A tyrosine on a loop of the target lies next to a stretch of strands bearing alanine, valine, methionine and another tyrosine, with polar and acidic residues around them. This site belongs to a lipocalin/cytosolic fatty-acid binding domain-containing protein from the tick Amblyomma, and the binder is a 64-residue helical miniprotein. All structures and effects described here come from structure prediction, and no binding has been measured.

Target sequence: MYVFFLSLSLLASAMSTNAEKPPYEEDPDHFGEQYILHMVTINEKLYTRTRNYQTTSNYRCQSAEMIKKVSDTLYKYRLRARKGMNPDDPYVEYEMLAKLYKSGKHQDYNAANFTMPSTGVHTTMKLMTKNVKETCFVFVVEQGDNNKECEILVTKSTAGEEIPAECEKVYKQECPEPYVALYDRTCT

Starting binder: MSDSEIIEIFARLLQEYKENKNPEVKRKAIQIGWFMDQRPRPRSKEDLEELAVLDKMLEEIMKE

The predicted pose of the binder on its target:
Amino acid sequence: MYVFFLSLSLLASAMSTNAEKPPYEEDPDHFGEQYILHMVTINEKLYTRTRNYQTTSNYRCQSAEMIKKVSDTLYKYRLRARKGMNPDDPYVEYEMLAKLYKSGKHQDYNAANFTMPSTGVHTTMKLMTKNVKETCFVFVVEQGDNNKECEILVTKSTAGEEIPAECEKVYKQECPEPYVALYDRTCT
Amino acid sequence: MSDSEIIEIFARLLQEYKENKNPEVKRKAIQIGWFMDQRPRPRSKEDLEELAVLDKMLEEIMKE
Repeated sequence: MYVFFLSLSLLASAMSTNAEKPPYEEDPDHFGEQYILHMVTINEKLYTRTRNYQTTSNYRCQSAEMIKKVSDTLYKYRLRARKGMNPDDPYVEYEMLAKLYKSGKHQDYNAANFTMPSTGVHTTMKLMTKNVKETCFVFVVEQGDNNKECEILVTKSTAGEEIPAECEKVYKQECPEPYVALYDRTCT
Repeated sequence: MSDSEIIEIFARLLQEYKENKNPEVKRKAIQIGWFMDQRPRPRSKEDLEELAVLDKMLEEIMKE
């Protein structure tokens, strides 16, 4: 009856690994900051004020406006951006459906899939935090690489103001530089 | 769907618009061009070069 005590000790040791820490957007300590339903009820444009990734084109003045609640989990958005750095450059716009979902261990909706109907390809966005006044929202955009890619969305009515500290703190903590400003006062 | 496959769809739509001037084809090309710009992912040199050409074509049709 001596044979297996050492085996159990070795299995316990071999199974002892560092527990992974969940990322901010999946950390239960932060679920209370992540109610995406508070964003989709806003009746004004949300501008992408800043993000932490560059692209090859100069789209600026990127905005999203909820225009129709289709169901409890499906919202139609008008997306708009200026294609270029000049105030007179043309805008593009199109409508997309945002499908809300619960990621990881969330008990409430925290995330959205925006799907391009012509290809079925989608972009995932998970809410990391928002301010109490609900004028800023920090999202992680799910990508297939190692870097966390983030955006701060702000209400049109506050887009010219400083980013609220509640959002800026989390953004700078979780989202690596460099940062790119996408909004300025020429945006319409 | 891979980035190269989406780029092929984008190229096809831009060429189709040049041939038929269909406004729905233009709308789809605009949508894909912006969507590709929103996907900040590593791309091959070949894909980046093709996207730059296609984006210039898109820019031209938006000025019409």

Each round makes a substitution in the running best, which is initially the starting binder.

## Round 1: W34G

What happens when W34G removes a side chain from the binder's second helix?

Predicted affinity is far lower, and the starting design stays. The tryptophan lies against target Y59, L79, R80, A81, V92 and Y94, whereas the glycine variant cannot be placed reliably. The broad indole probably anchors the binder on this largely nonpolar surface, and glycine may also weaken the helix.

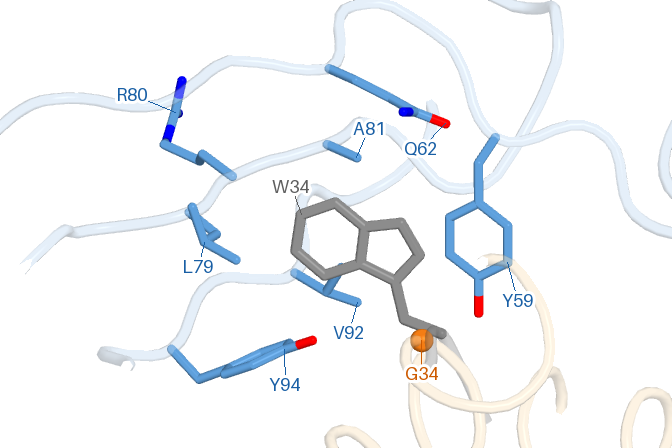
W34G laid onto the earlier pose, with the old side chain gray, the new residue orange and target residues, including Y59, V92 and Y94, blue. In every panel, a dashed line is a polar contact in that particular model; the text goes by what most predictions agree on, which may be fewer bonds.

## Round 2: R39E

How does the charge reversal R39E fare in the loop after the binder's second helix?

It ranks far lower and is dropped. The arginine only grazes target H122 and Q143, yet the glutamate variant has no dependable pose. Such light contacts do not explain the loss, but target E142 and E149 are nearby and may repel an added negative charge.

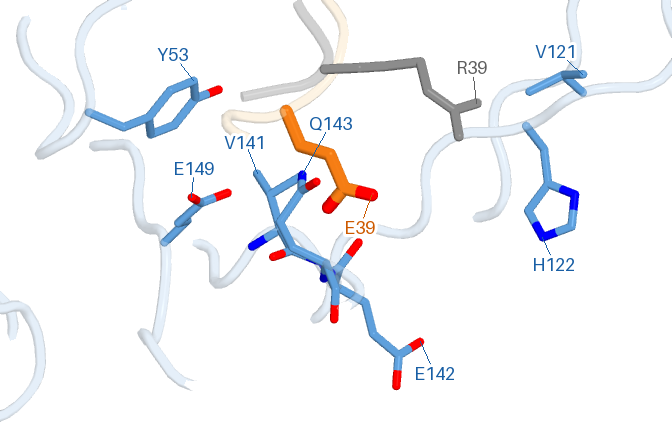
R39E laid onto the earlier pose, near target H122, E142, Q143 and E149.

## Round 3: D37S

What does D37S, late in the binder's second helix, do to predicted affinity?

Predicted affinity is far higher, and this becomes the running best. Aspartate hydrogen-bonds to target T55 and S57 and rests against Y59, while serine makes only a backbone hydrogen bond to S57. Elsewhere, binder K28, I32 and Q38 gain contacts with target T119, V121 and Y59 respectively, and binder I30 leaves target V92. A small neutral residue may let the helix settle better and avoid the cost of stripping water from a carboxylate.

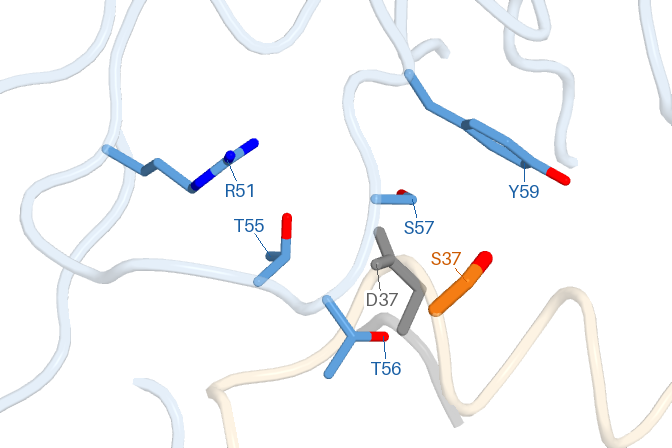
D37S beside target T55, S57 and Y59.

## Round 4: R41V

With S37 in place, what follows from R41V in the binder's loop?

The ranking is about the same, and R41 is retained. Both residues form a backbone-to-backbone hydrogen bond with target Q54 and touch T55. Valine gives up the arginine's hydrogen bond to the target T55 backbone and adds packing against Q54. The main chain seems to matter more here than the side chain.

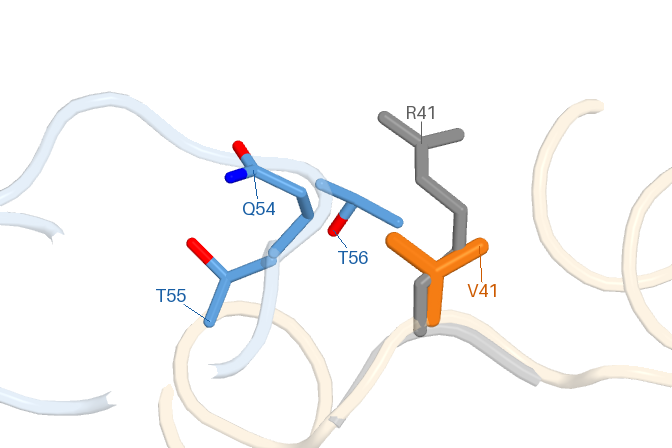
R41V alongside target Q54, T55 and T56.

## Round 5: M1I

How does the calculation treat M1I at the binder's amino terminus?

It disfavors the substitution, so methionine stays. M1 lies against target V121 and H122. Isoleucine still touches H122 and adds a backbone hydrogen bond to it, but loses V121. Methionine's longer, flexible chain may span this surface more easily than a branched one.

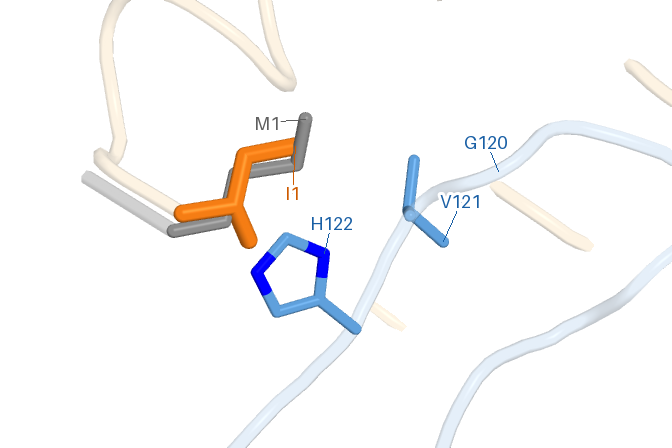
M1I with target G120, V121 and H122.

## Round 6: P40L

Where does P40L, in the loop after the second helix, leave the binder?

It ranks far below the running best and is set aside. Proline nestles against target Y53, Q143 and E149, while leucine merely brushes T56. The pose shifts: binder I30 and W34 gain contacts, but binder M1 loses target V121 and H122, and binder K28 loses target T119. Proline's ring probably holds the loop in a shape that fits the site.

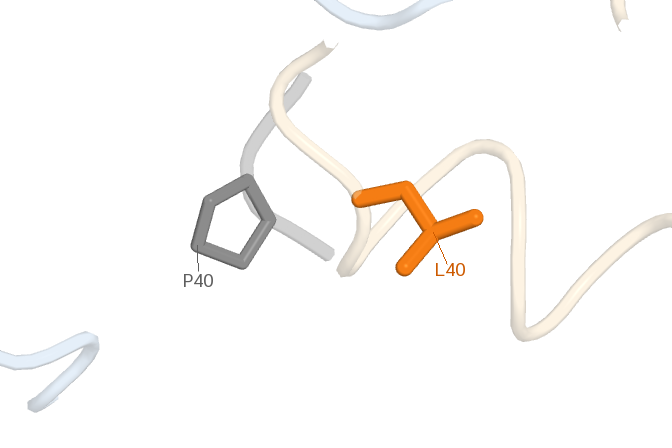
P40L, with the old binder laid onto the new pose.

## Round 7: I32Q

What is the effect of I32Q, which puts an amide on the binder's second helix?

The calculation strongly disfavors it, and I32 remains. Isoleucine sits against target T119 and V121. Glutamine keeps V121 and hydrogen-bonds to T119, while binder K28 loses that threonine and binder R41 picks up target T56. The new hydrogen bond apparently cannot repay the lost nonpolar packing and the cost of taking an amide out of water.

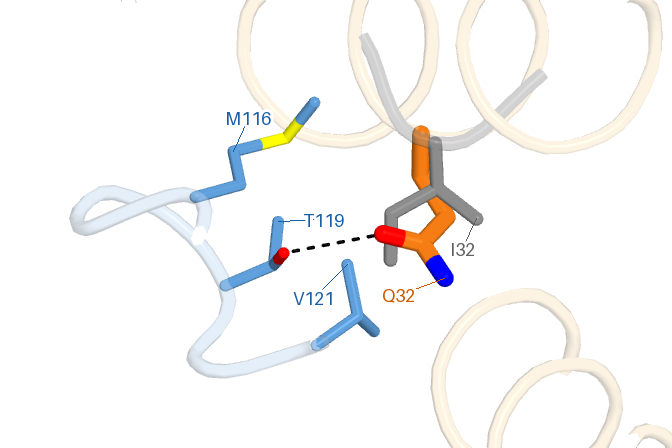
I32Q near target M116, T119 and V121.

## Round 8: I6V

What comes of I6V, which trims a carbon from a side chain in the binder's first helix?

Predicted affinity is much lower, so isoleucine is kept. I6 touches target V121, whereas valine meets T119 in a shifted pose. Some contacts form elsewhere, but binder M1 loses target H122, binder K28 loses target T119, and binder Q31 loses its hydrogen bond to target S118. The penalty may reflect this rearrangement more than the missing carbon itself.

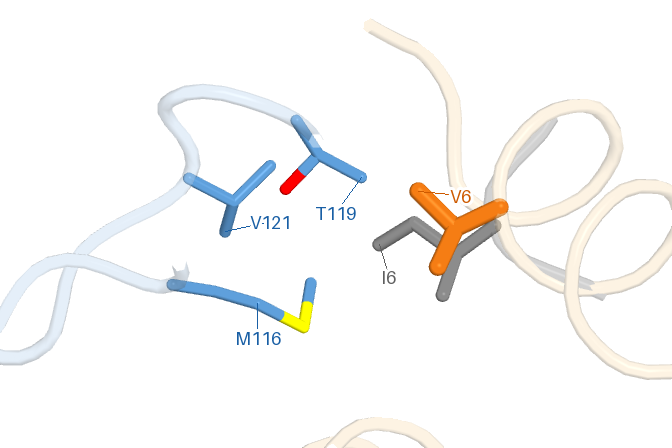
I6V near target M116, T119 and V121, with the old binder laid onto the new pose.

## Round 9: F35Q

How does the binder respond to F35Q in its second helix?

The variant ranks far lower and is discarded. Phenylalanine fits among target M96, M116, V121 and T123, and with glutamine the prediction settles on no trustworthy placement. Methionine and valine make good surroundings for an aromatic ring, so a smaller, polar side chain probably removes a hydrophobic anchor.

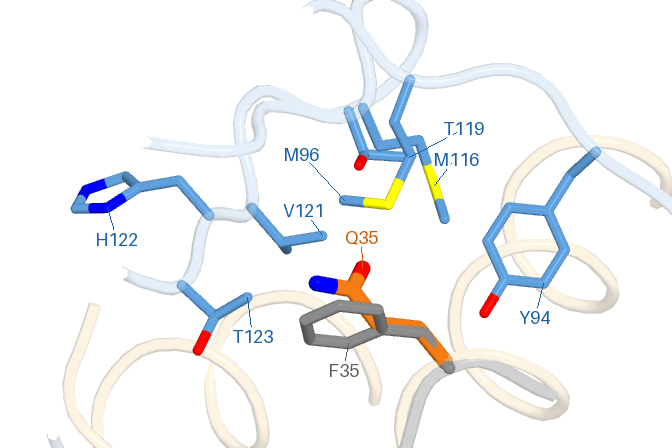
F35Q laid onto the earlier pose, among target M96, M116, V121 and T123.

## Round 10: P40Y

What happens when P40Y places an aromatic ring in the binder's loop?

This is heavily disfavored by the calculation, and proline stays. Its contacts with target Y53, Q143 and E149 give way to glancing ones with T55 and T56. Binder S37 and Q38 gain contacts, but the main-chain hydrogen bond between binder R41 and target Q54 disappears. As with leucine, the likely cause is a loop that has lost proline's constraint and compact fit.

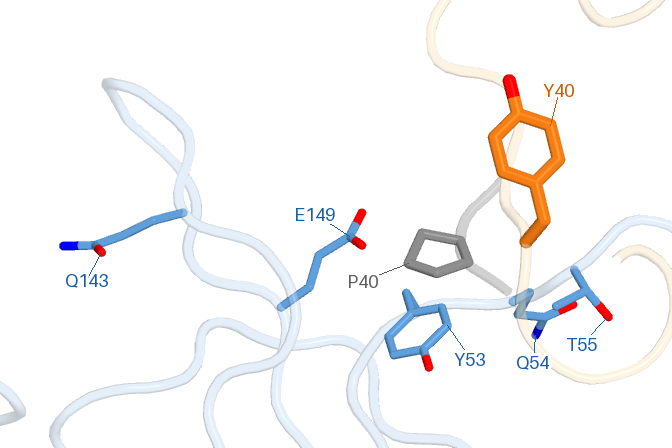
P40Y with target Y53, Q54, T55, Q143 and E149.

## Round 11: M1A

How does M1A at the start of the binder chain compare with the running best?

Its predicted affinity is far lower, and it is not carried forward. Alanine makes a backbone hydrogen bond to target H122 but lacks methionine's packing against V121 and H122, although binder S37 gains target Y59. The order of methionine, isoleucine and then alanine suggests that side-chain coverage of this patch is what counts.

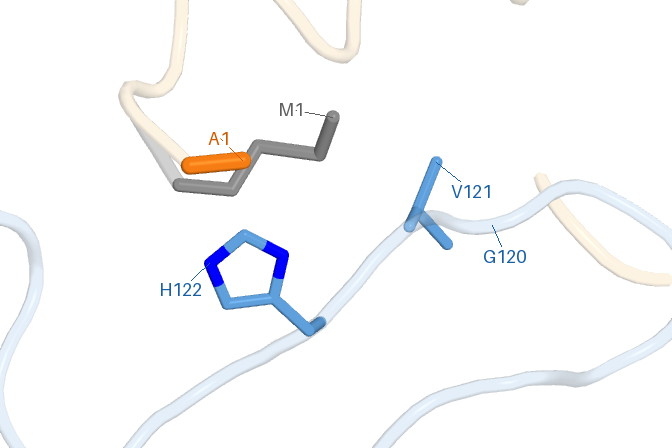
M1A beside target G120, V121 and H122.

## Round 12: S37Y

What does S37Y do near the end of the binder's second helix?

The design ranks much lower, so serine is retained. S37 makes a backbone hydrogen bond to target S57, while the tyrosine variant's position is too uncertain to assign contacts. With serine ahead of both aspartate and tyrosine, there seems to be little room where the helix meets this target loop.

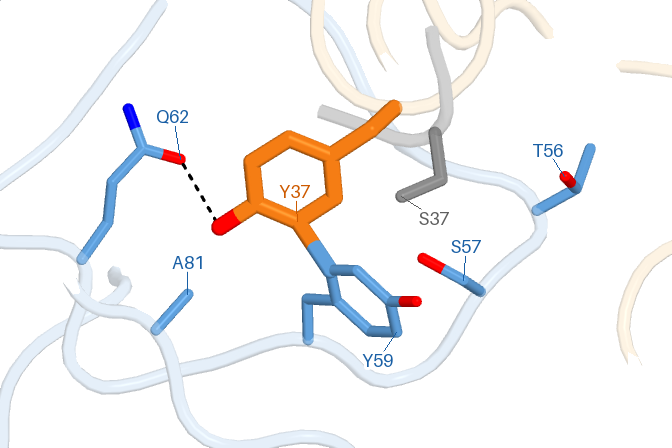
S37Y near target T56, S57, Y59 and Q62.

## Round 13: Q38M

How does Q38M, in the binder's second helix, fare?

It is favored by the calculation and joins D37S in the running best. Glutamine touches target Y59, while methionine also reaches Q62, A81 and Y94, and binder S37 gains contact with target Y59. Similar in length to glutamine but nonpolar, methionine plausibly extends the hydrophobic surface that binder W34 begins.

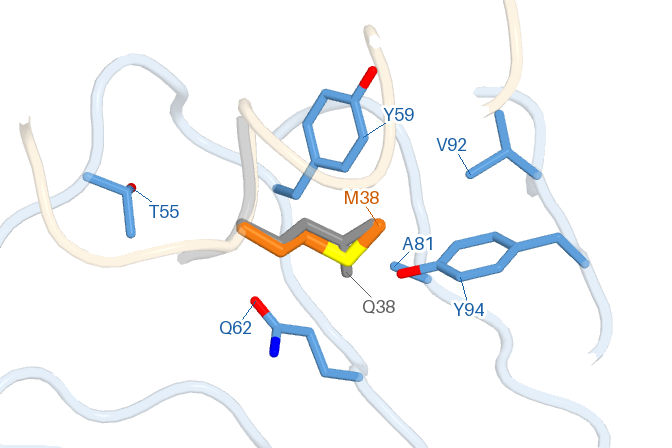
Q38M among target Y59, Q62, A81 and Y94.

## Round 14: K28Q

What changes when K28Q removes a charge from the binder's second helix?

Predicted affinity is essentially unchanged, and lysine stays. Either side chain lies against target S118 and T119, though the variant loses the hydrogen bond from binder Q31 to target S118. Neither that bond nor the positive charge appears essential in this setting.

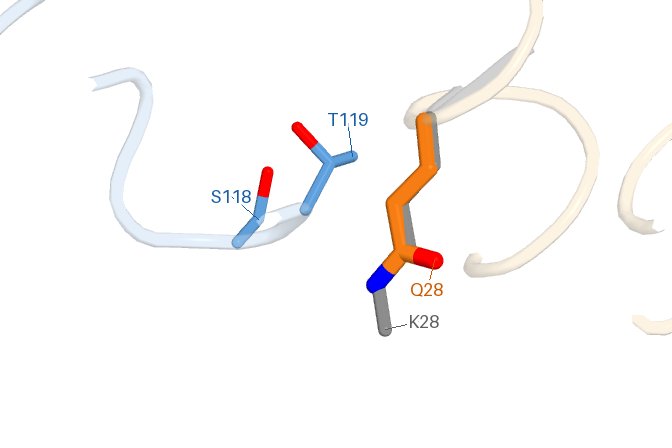
K28Q next to target S118 and T119.

## Round 15: I6V

What does I6V do in the first helix now that the binder carries M38?

It ranks about level with the running best, which keeps I6. Both isoleucine and valine touch target V121, and the shift of round 8 does not recur. The backgrounds differ only by Q38M, so methionine may steady the pose enough to tolerate a smaller residue here, though variation between predictions could also contribute.

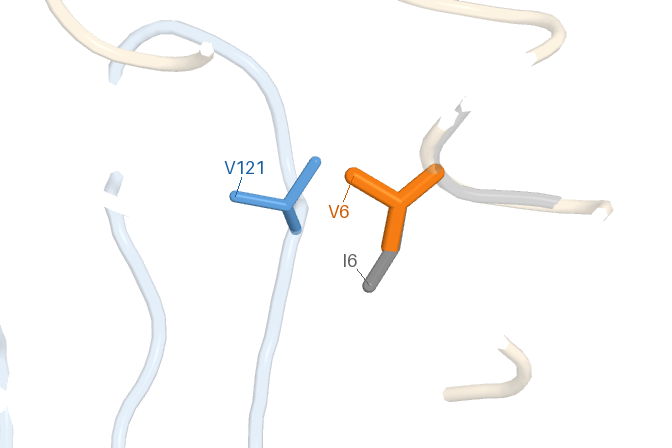
I6V beside target V121.

## Round 16: R43E

What is the result of R43E, a charge reversal in the loop before the binder's third helix?

Predicted affinity is lower, and arginine is kept. Its salt bridge with target E149 is replaced by a close approach of negative charges, the probable source of the penalty. In addition, binder W34 loses target Y94, and binder S37 trades contact with target Y59 for a hydrogen bond to target S57.

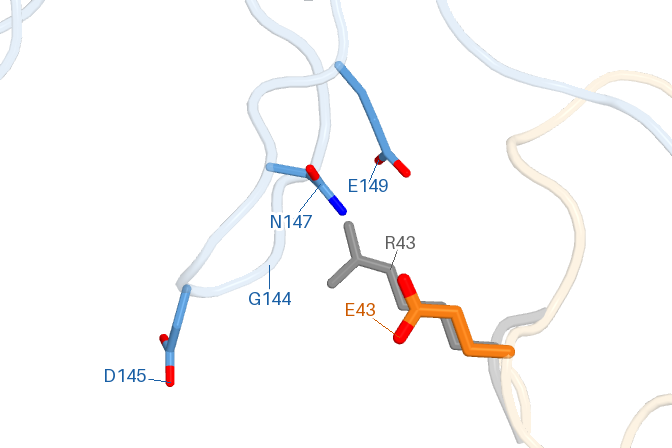
R43E near target D145, N147 and E149.

## Round 17: R43Y

How does R43Y, an uncharged aromatic at the same binder position, compare?

The calculation disfavors it by a wide margin, leaving the running best unchanged. Tyrosine rests on target T56 instead of pairing with E149, and binder M38 loses target A81. Both replacements of R43 forfeit the salt bridge, which suggests it matters. The contacts do not clearly explain why tyrosine costs more than glutamate.

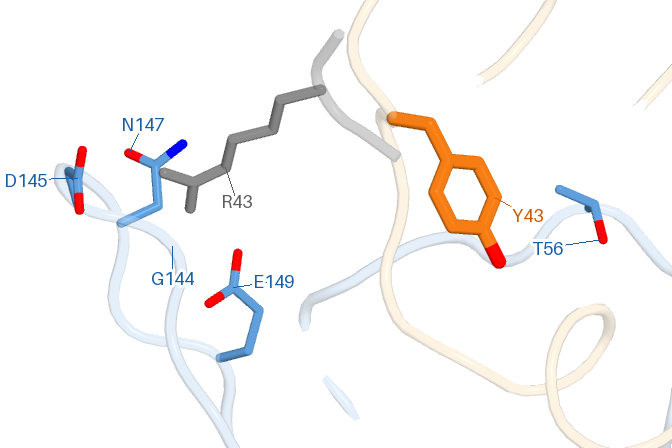
R43Y with target T56, D145, N147 and E149.

## The resulting design

The best design overall is D37S+Q38M, which ranks far higher than the start and has a confidently predicted interface.

Final binder: MSDSEIIEIFARLLQEYKENKNPEVKRKAIQIGWFMSMRPRPRSKEDLEELAVLDKMLEEIMKE

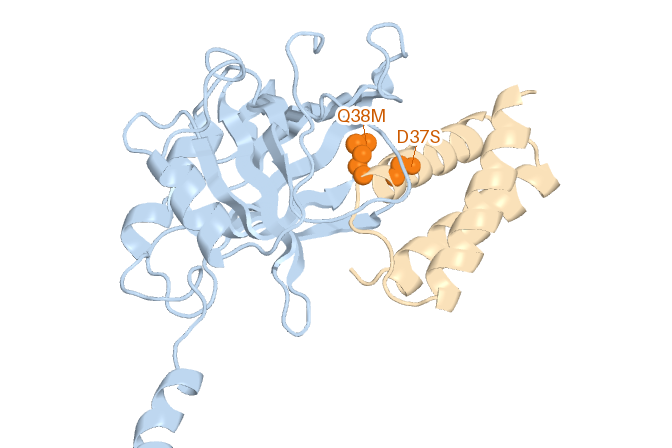
The whole final complex, with the target pale blue, the binder pale orange and the side chains of D37S+Q38M as orange spheres.

The predictions favor a binder whose second helix presents a hydrophobic face. It carries a large aromatic at 34 against target Y59, V92 and Y94, and phenylalanine at 35 against target M96, M116 and V121. Isoleucine at 32 and methionine at 38 widen that face, each outranking glutamine, while position 37 does best with a small, neutral serine. Binder M1 and I6 add cover over target V121, with methionine preferred at 1 and valine tolerated at 6 only in the M38 background.

In the binder loop that follows, the predictions favor proline at 40 and arginines at 39 and 43, which in the final model form salt bridges with target E142 and E149 respectively. Binder positions 28 and 41 look more permissive, accepting glutamine and valine respectively. The calculation weighs against removing the aromatic anchors, adding bulk at 37, replacing the proline, or bringing negative charge toward the target's glutamates, and it does not reliably reward a hydrogen bond gained at the expense of nonpolar packing.